Editing a nanobody against a STAS/SEC14 domain-containing protein

The target was a STAS/SEC14 domain-containing protein from Anaerolineae, with the sequence: MSHTVIYNSELHIVESKLQGDMTLGEVEEIITKIAEIAKEKDCRFIFTDFRKVSRKLSVLQIYELPDRIKNIFTSFGLTVWFYKRANVAAKDFDDYVFHENVMVNRGHNEKVFTNIDQAVKWLIGK

The starting nanobody, numbered sequentially like the target, was: QVQLVESGGGSVQPGESLRLSCQASGRSFYLSVMAWYRQAPGKQRELVARITGAGYSVYGDSAWGRFTISRDNTRNTVYLQMTSLNVEDTAVYYCNGEKARLLQEERRKDYWGRGTQVTVSS

Folding the sequences together gives this model.
């Protein structure tokens, strides 16, 4: 699995892109990089592209993510539900909707999209 | 196919204020990084101010402390409020827009307005 995490100064968002098979350890690494940049740049908008992911996390791993993500943000002194997270997915959209529902039911401000323009509009537009 | 139309230019005396407007046509205005540039006779075009879709702004050296860029995403408009104008602010002012890069994708072309003249003289 490979990934990038950068600050996009043109949009004032933290953007990330994931490729390959997801592992829980690499997801936590990515979230840690996101939290670090979000703190450094005082940025509350997070965008992640999942369209090149080959294998997703298991259902059990997805149920664990809300607390793991919250704990990572807390370790940076951040309150996770103040951060808005847009995810873009392609073929496995319904599986990402399940992921979204798990996150939202535990207080995360997250939403999944199939269209980049719609995702960014939700994230930073009106 | 974004079209940009500037307005609000004109002639004023030193110390006065002007407000420039730039109306954008087309969709997804909120994704565009908008800017004002200016070009005085015999000089290179220079950045005056730049504003992201999220409202973050950066100012060129000549604009610092006197000019304010703002945008209204519901009306597809970007503004430049200019105060304490002096003769050196005389220039054609150009509106510029570029859809922000995302995921390090290829740079898109800039869109430019035709400009609006600002003249500061006694």
């Amino acid at each position: 699995m490979s990934h990038t995490v950068i600050y996009n100064s043109e949009l004032h968002i933290v953007e990330s892109k994931l490729q390959g098979d997801m592992t829980l350890g690499e997801v936590e690494e990515i979230i840690t990089k996101i939290a670090e940049i979000a703190k450094e740049k005082d940025c509350r908008f997070i965008f992640t592209d999942f369209r090149k992911v080959s294998r997703k996390l298991s259902v059990l791993q997805i149920y664990e993510l809300p607390d793991r993500i919250k704990n990572i943000f807390t370790s940076f002194g951040l309150t996770v539900w103040f951060y808005k997270r847009a995810n873009v997915a392609a073929k496995d959209f319904d599986d990402y909707v399940f992921h979204e529902n798990v996150m939202v039911n535990r207080g995360h401000n997250e939403k999944v999209f199939t269209n980049i323009d719609q995702a960014v509009k939700w994230l930073i537009g009106k | 196919q974004v079209q940009l139309v500037e307005s609000g230019g004109g002639s004023v005396q030193p110390g006065e204020s002007l407000r420039l407007s730039c109306q954008a046509s087309g969709r997804s205005f909120y994704l565009s990084v908008m800017a004002w540039y200016r070009q005085a006779p015999g000089k290179q075009r220079e950045l005056v101010a730049r504003i992201t879709g999220a409202g973050y702004s950066v100012y060129g050296d000549s604009a610092w402390g006197r000019f304010t860029i703002s945008r209204d995403n519901t009306r597809n408009t970007v503004y430049l409020q200019m105060t304490s104008l002096n003769v050196e602010d005389t220039a054609v002012y150009y509106c510029n827009g570029e859809k922000a890069r995302l995921l390090q994708e290829e740079r898109r072309k800039d869109y430019w307005g035709r400009g609006t003249q600002v003249t500061v003289s006694s």

All structures and binding outcomes described here were computed, and none was measured.

With Y56S+L103R, predicted affinity decreased, and no reliable binding pose emerged. The binder's Tyr56, in CDR2, had rested against the target's His12 and hydrogen-bonded to it. Leu103, in CDR3, had lain against the target's Phe47 and Asp49, with its backbone bonded to Glu15. Serine offers less reach and arginine adds charge to a greasy contact, but their effects could not be separated. The starting design remained the baseline.

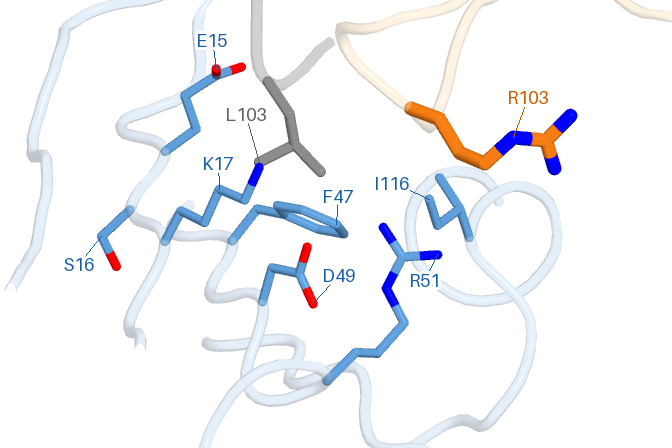
L103R overlaid on the earlier pose near target Glu15, Phe47 and Asp49, with the old side chain gray, the new one orange and target residues blue. These views use one predicted model apiece and draw its polar contacts as dashes; some don't hold up in repeat predictions, and the text doesn't count them.

Y30R+Q104K also underperformed in silico, leaving the pose uncertain. In CDR1, the binder's Tyr30 had hydrogen-bonded to the backbone of target Asp117 and covered Lys121 and Gly125, while the binder's Gln104 had touched target Ile6. Both edits added positive charge, which may have been unwelcome beside a lysine and a hydrophobic residue.

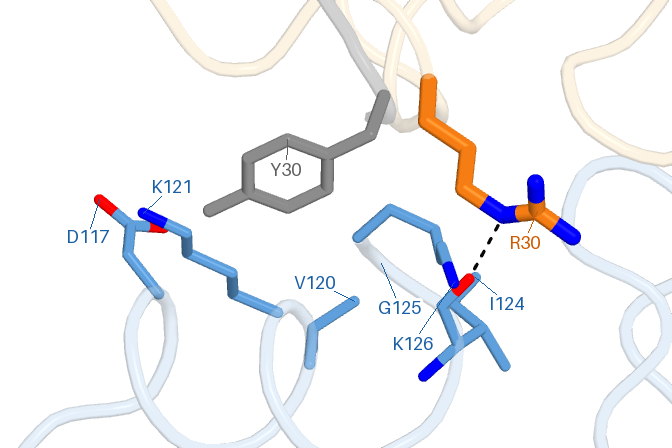
Y30R beside target Asp117, Lys121 and Gly125.

Computed binding went down for Y30K+L102M, again without a dependable pose. Lysine at binder position 30 may have been repelled by the target's Lys121. Methionine replaced the CDR3 leucine that had touched target Phe47, keeping its hydrophobic character but adding flexibility.

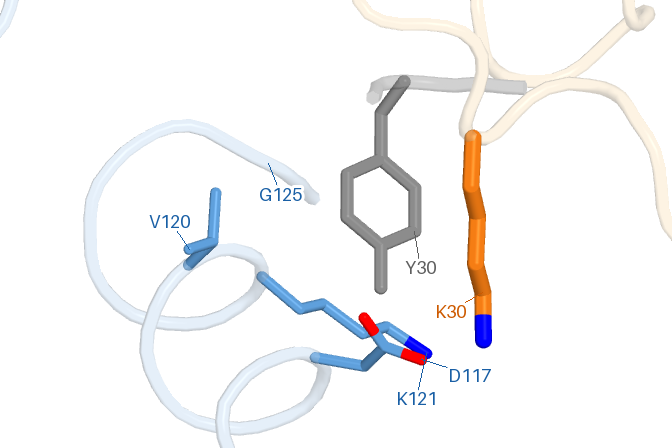
Y30K overlaid on the earlier pose near target Asp117, Val120 and Lys121.

The calculation disfavored Y30H+R101K and could not place the variant with confidence. The binder's Arg101 had bonded to target Asn8 and Glu10 through its backbone, which lysine could in principle also do. Suspicion therefore leaned toward histidine, a smaller and more polar ring than Tyr30, although neither edit was tested alone.

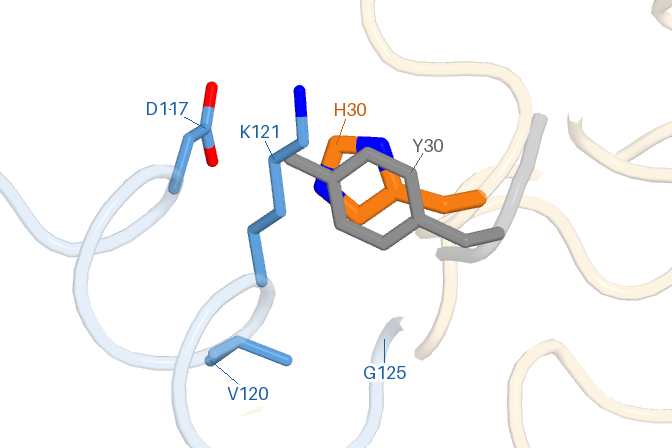
Y30H beside target Asp117, Val120 and Lys121.

Predicted affinity was lower for L103A+E105D, whose pose was unresolved. The binder's Glu105 had made no lasting contact, whereas alanine removed most of the side chain that Leu103 had set against the target's Phe47 and Asp49. That lost surface was the likelier explanation.

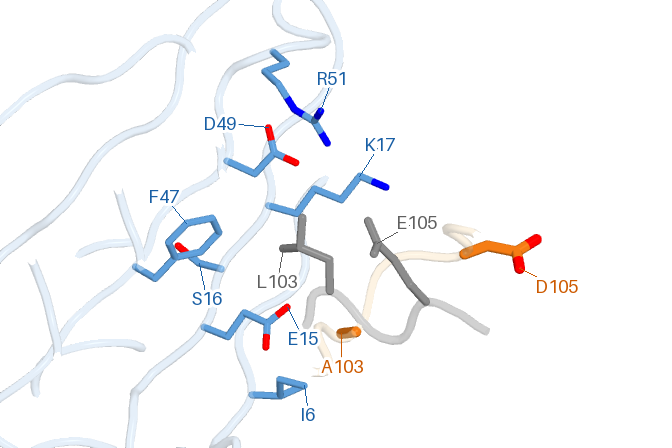
L103A+E105D near target Glu15, Lys17, Phe47 and Asp49.

Y30F+Y56P left computed binding about unchanged, and the baseline was kept. The binder's Phe30 gave up the hydrogen bond to target Asp117 but lay against Val120 and Lys121. Pro56 made no persistent contact, and the binder's Ala100 lost touch with target Glu10. Neither tyrosine's hydrogen bond appeared essential, and a nonpolar side chain seemed acceptable at position 30.

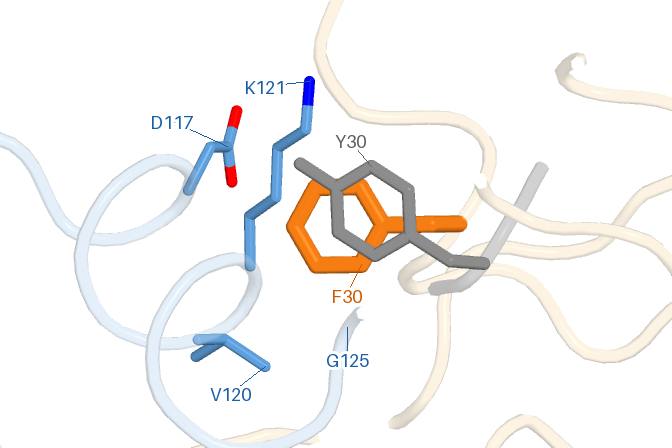
Y30F beside target Asp117, Val120 and Lys121.

S28N made no appreciable difference to predicted affinity and was not adopted. The binder's Ser28, in CDR1, had lacked a stable contact, and asparagine only grazed target Asp117. A salt bridge appeared between binder Arg107 and target Glu10, but brought no evident benefit.

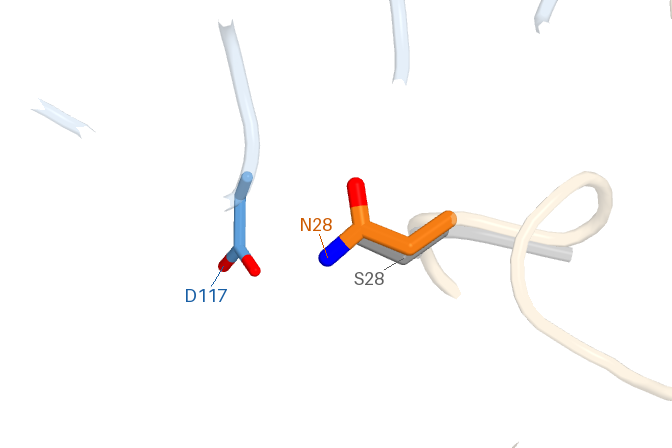
S28N near target Asp117.

Y30L+L102I outperformed the baseline in silico and replaced it. The binder's Leu30 lost tyrosine's hydrogen bond but nestled against target Lys121 and Ile124. Where Leu102 had touched Phe47, Ile102 met the target's Leu11, Ile116 and Val120. The binder's Leu31 also extended its contact from Val120 to Asp117 and Lys121, and Arg27 gained a backbone hydrogen bond to Lys121. The two branched aliphatic residues may have let both loops settle against the target helix, although the credit belonged to the pair.

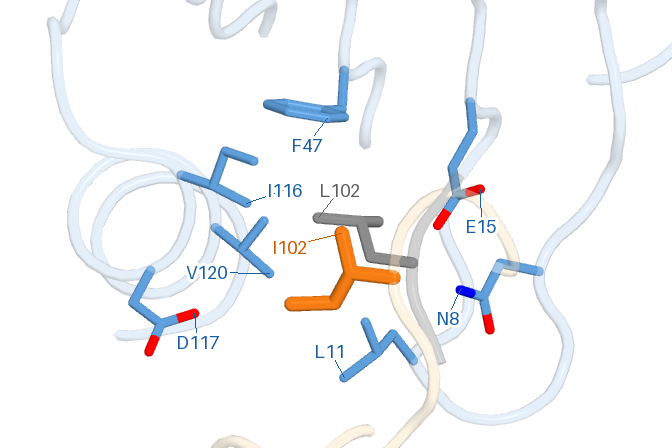
L102I among target Leu11, Phe47, Ile116 and Val120.

With L31I+L103F, computed binding fell sharply and no trustworthy pose remained. In the new baseline, binder Leu31 had lain along target Asp117, Val120 and Lys121, and Leu103 against Glu15, Phe47 and Asp49. Both replacements were hydrophobic, so shape was the probable difficulty: isoleucine branches closer to the backbone, and phenylalanine is larger and flat.

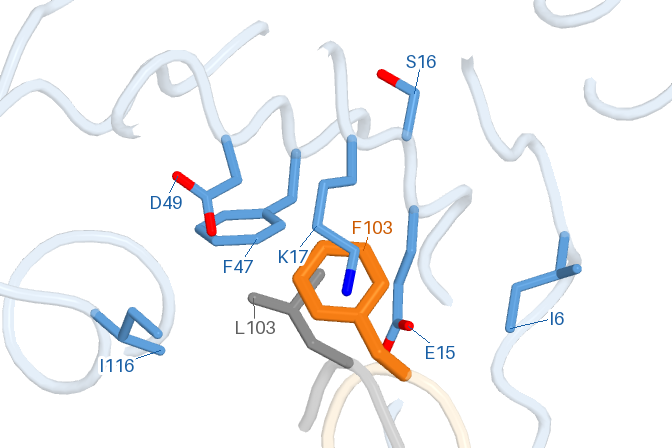
L103F near target Glu15, Phe47 and Asp49.

G53D+I102M was strongly disfavored by the calculation, which found no convincing pose. The binder's Gly53, in CDR2, had just brushed target Glu10, so aspartate may have brought like charges together. Methionine, now present in another losing pair, may also have fitted the target's Leu11, Ile116 and Val120 less snugly than Ile102.

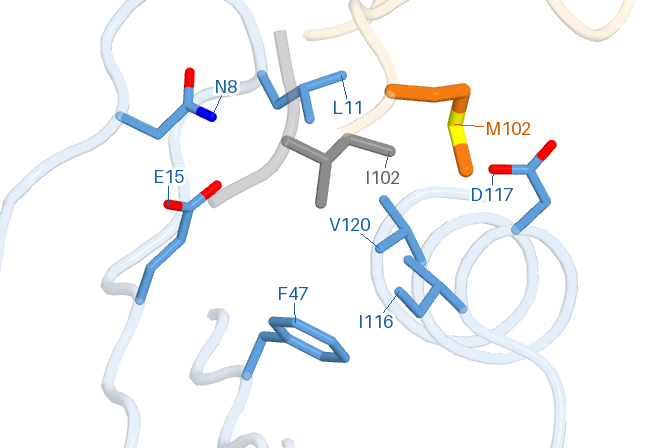
I102M overlaid on the earlier pose among target Leu11, Ile116 and Val120.

Predicted affinity dropped steeply for Y56S+E105W, and the pose became uncertain. In this baseline the binder's Glu105 formed a salt bridge with target Lys17, which bulky, uncharged tryptophan could not make. Serine also removed the ring beside target His12, but the earlier tolerance of Pro56 made that a less persuasive cause.

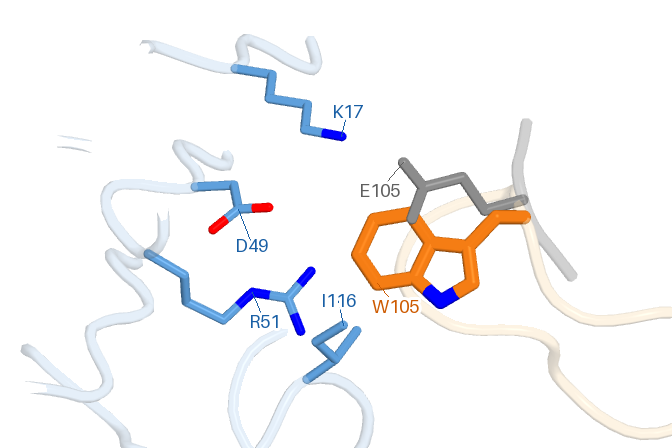
E105W overlaid on the earlier pose near target Lys17, Asp49 and Arg51.

L31R alone greatly decreased predicted affinity, leaving no credible pose. Although the target's Asp117 offered a possible partner for arginine, the binder's Leu31 had also covered Val120 and Lys121. A long, charged side chain probably could not replace that close nonpolar fit.

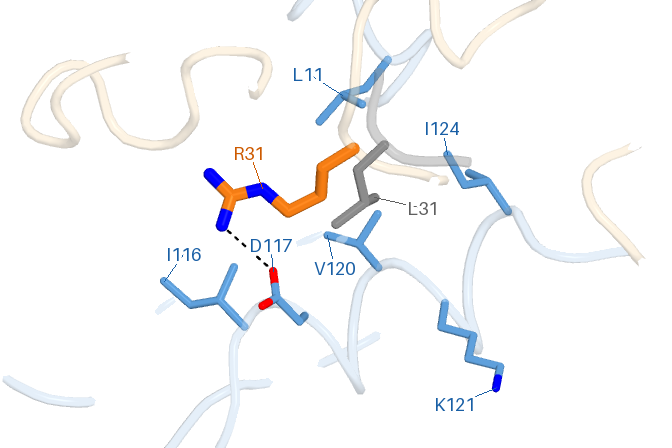
L31R beside target Asp117, Val120 and Lys121.

A100V+L103T underperformed badly in silico and gave no settled pose. The binder's Ala100 had sat against target Glu10 and Leu11, where valine may have been too bulky. Threonine, shorter and more polar than Leu103, was unlikely to cover target Phe47 as well.

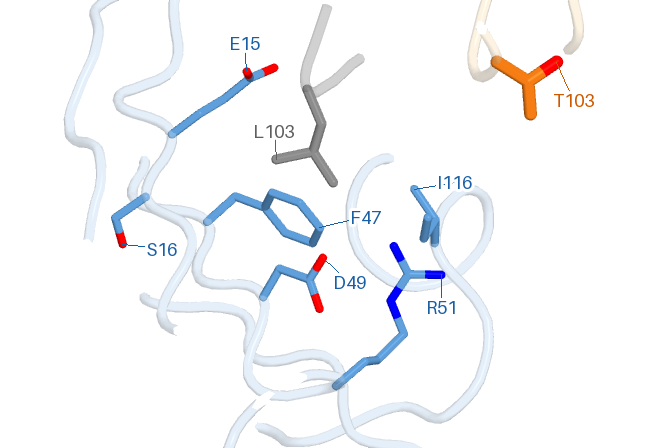
L103T overlaid on the earlier pose near target Glu15, Phe47 and Asp49.

Computed binding went far down with T52G+L103N, for which no pose could be trusted. Glycine removed the CDR2 side chain that had leaned on target Glu10. Asparagine roughly kept the outline of the binder's Leu103 but put a polar amide beside target Phe47. Either edit could have been responsible.

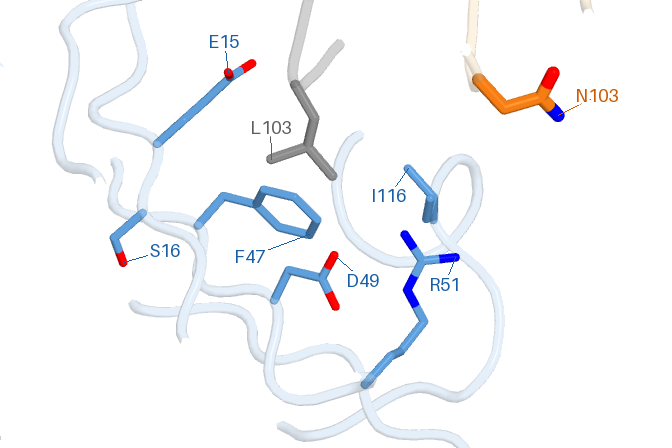
L103N, from T52G+L103N, overlaid on the earlier pose near target Glu15, Phe47 and Asp49.

For K99V+L103N, predicted affinity was likewise much lower and the pose undetermined. Valine could not keep the salt bridge from binder Lys99, in CDR3, to target Asp117. The recurrence of Asn103 strengthened the suspicion that leucine mattered there, without isolating its effect.

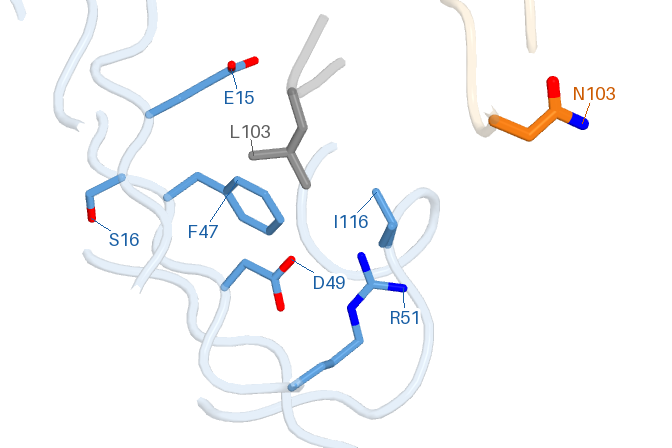
L103N, from K99V+L103N, overlaid on the earlier pose near target Glu15, Phe47 and Asp49.

Predicted affinity increased with S28N+G53V, which became the baseline. Where Gly53 had scarcely reached the target, the binder's Val53 rested on Leu11, and the backbones of Val53 and Ala54 both hydrogen-bonded to the backbone of target Glu10. The binder's Tyr56 stopped lying against target His12, and Asn28 only skimmed Asp117 and Lys121. Because S28N had been neutral on the earlier baseline, valine was the likelier contributor, perhaps by steadying CDR2 against the target loop without adding charge.

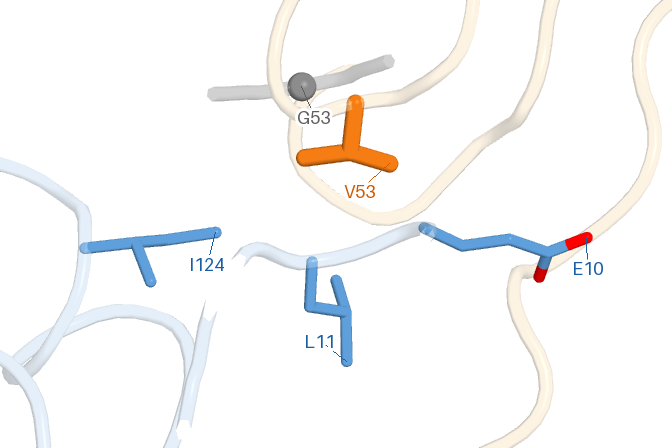
G53V beside target Glu10 and Leu11.

V33N was favored by the calculation and was carried forward. The binder's Val33, in CDR1, had simply touched target Glu10, whereas asparagine formed a hydrogen bond with it. A similarly sized side chain able to donate a hydrogen bond apparently suited this acidic residue better.

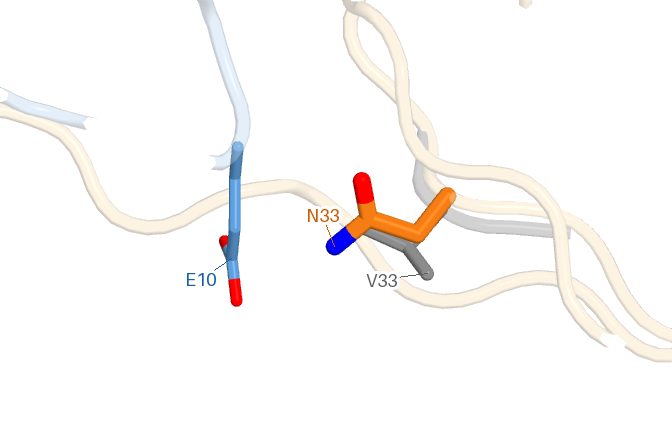
V33N beside target Glu10.

The best design combined S28N+Y30L+V33N+G53V+L102I. It had a confidently modelled interface and far outperformed the starting nanobody in silico. Its sequence was: QVQLVESGGGSVQPGESLRLSCQASGRNFLLSNMAWYRQAPGKQRELVARITVAGYSVYGDSAWGRFTISRDNTRNTVYLQMTSLNVEDTAVYYCNGEKARILQEERRKDYWGRGTQVTVSS

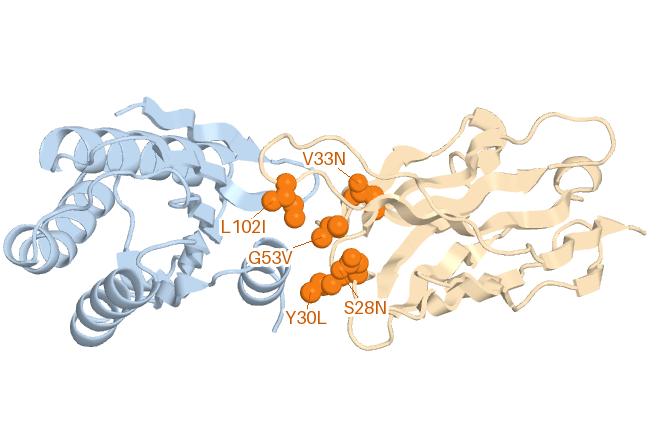
The final complex, with the target pale blue, the binder pale orange and side chains that differ from the start as orange spheres.

The predictions favored a binder that met the target's Glu10 with polar partners: a hydrogen bond from Asn33, salt bridges from Arg50 and Arg107, and backbone bonds from Val53, Ala54 and Arg101. The neighboring target Leu11 suited compact nonpolar side chains, supplied by binder Val53, Ala54 and Ala100. Along the target helix from Ile116 to Ile124, the preference was for branched aliphatic residues, namely binder Leu30, Leu31 and Ile102, flanked by a salt bridge from Lys99 to target Asp117 and hydrogen bonds from Arg27 and Asn28 to target Lys121. The binder's Leu103 covered target Phe47 and Asp49 while its backbone bonded to Glu15.

The clearest edit to avoid was arginine at binder position 31, which lowered predicted affinity on its own. The calculation also disfavored every variant with a basic or polar replacement at position 30, aspartate at 53, methionine at 102 or any replacement of Leu103, although those edits were only ever tested in pairs.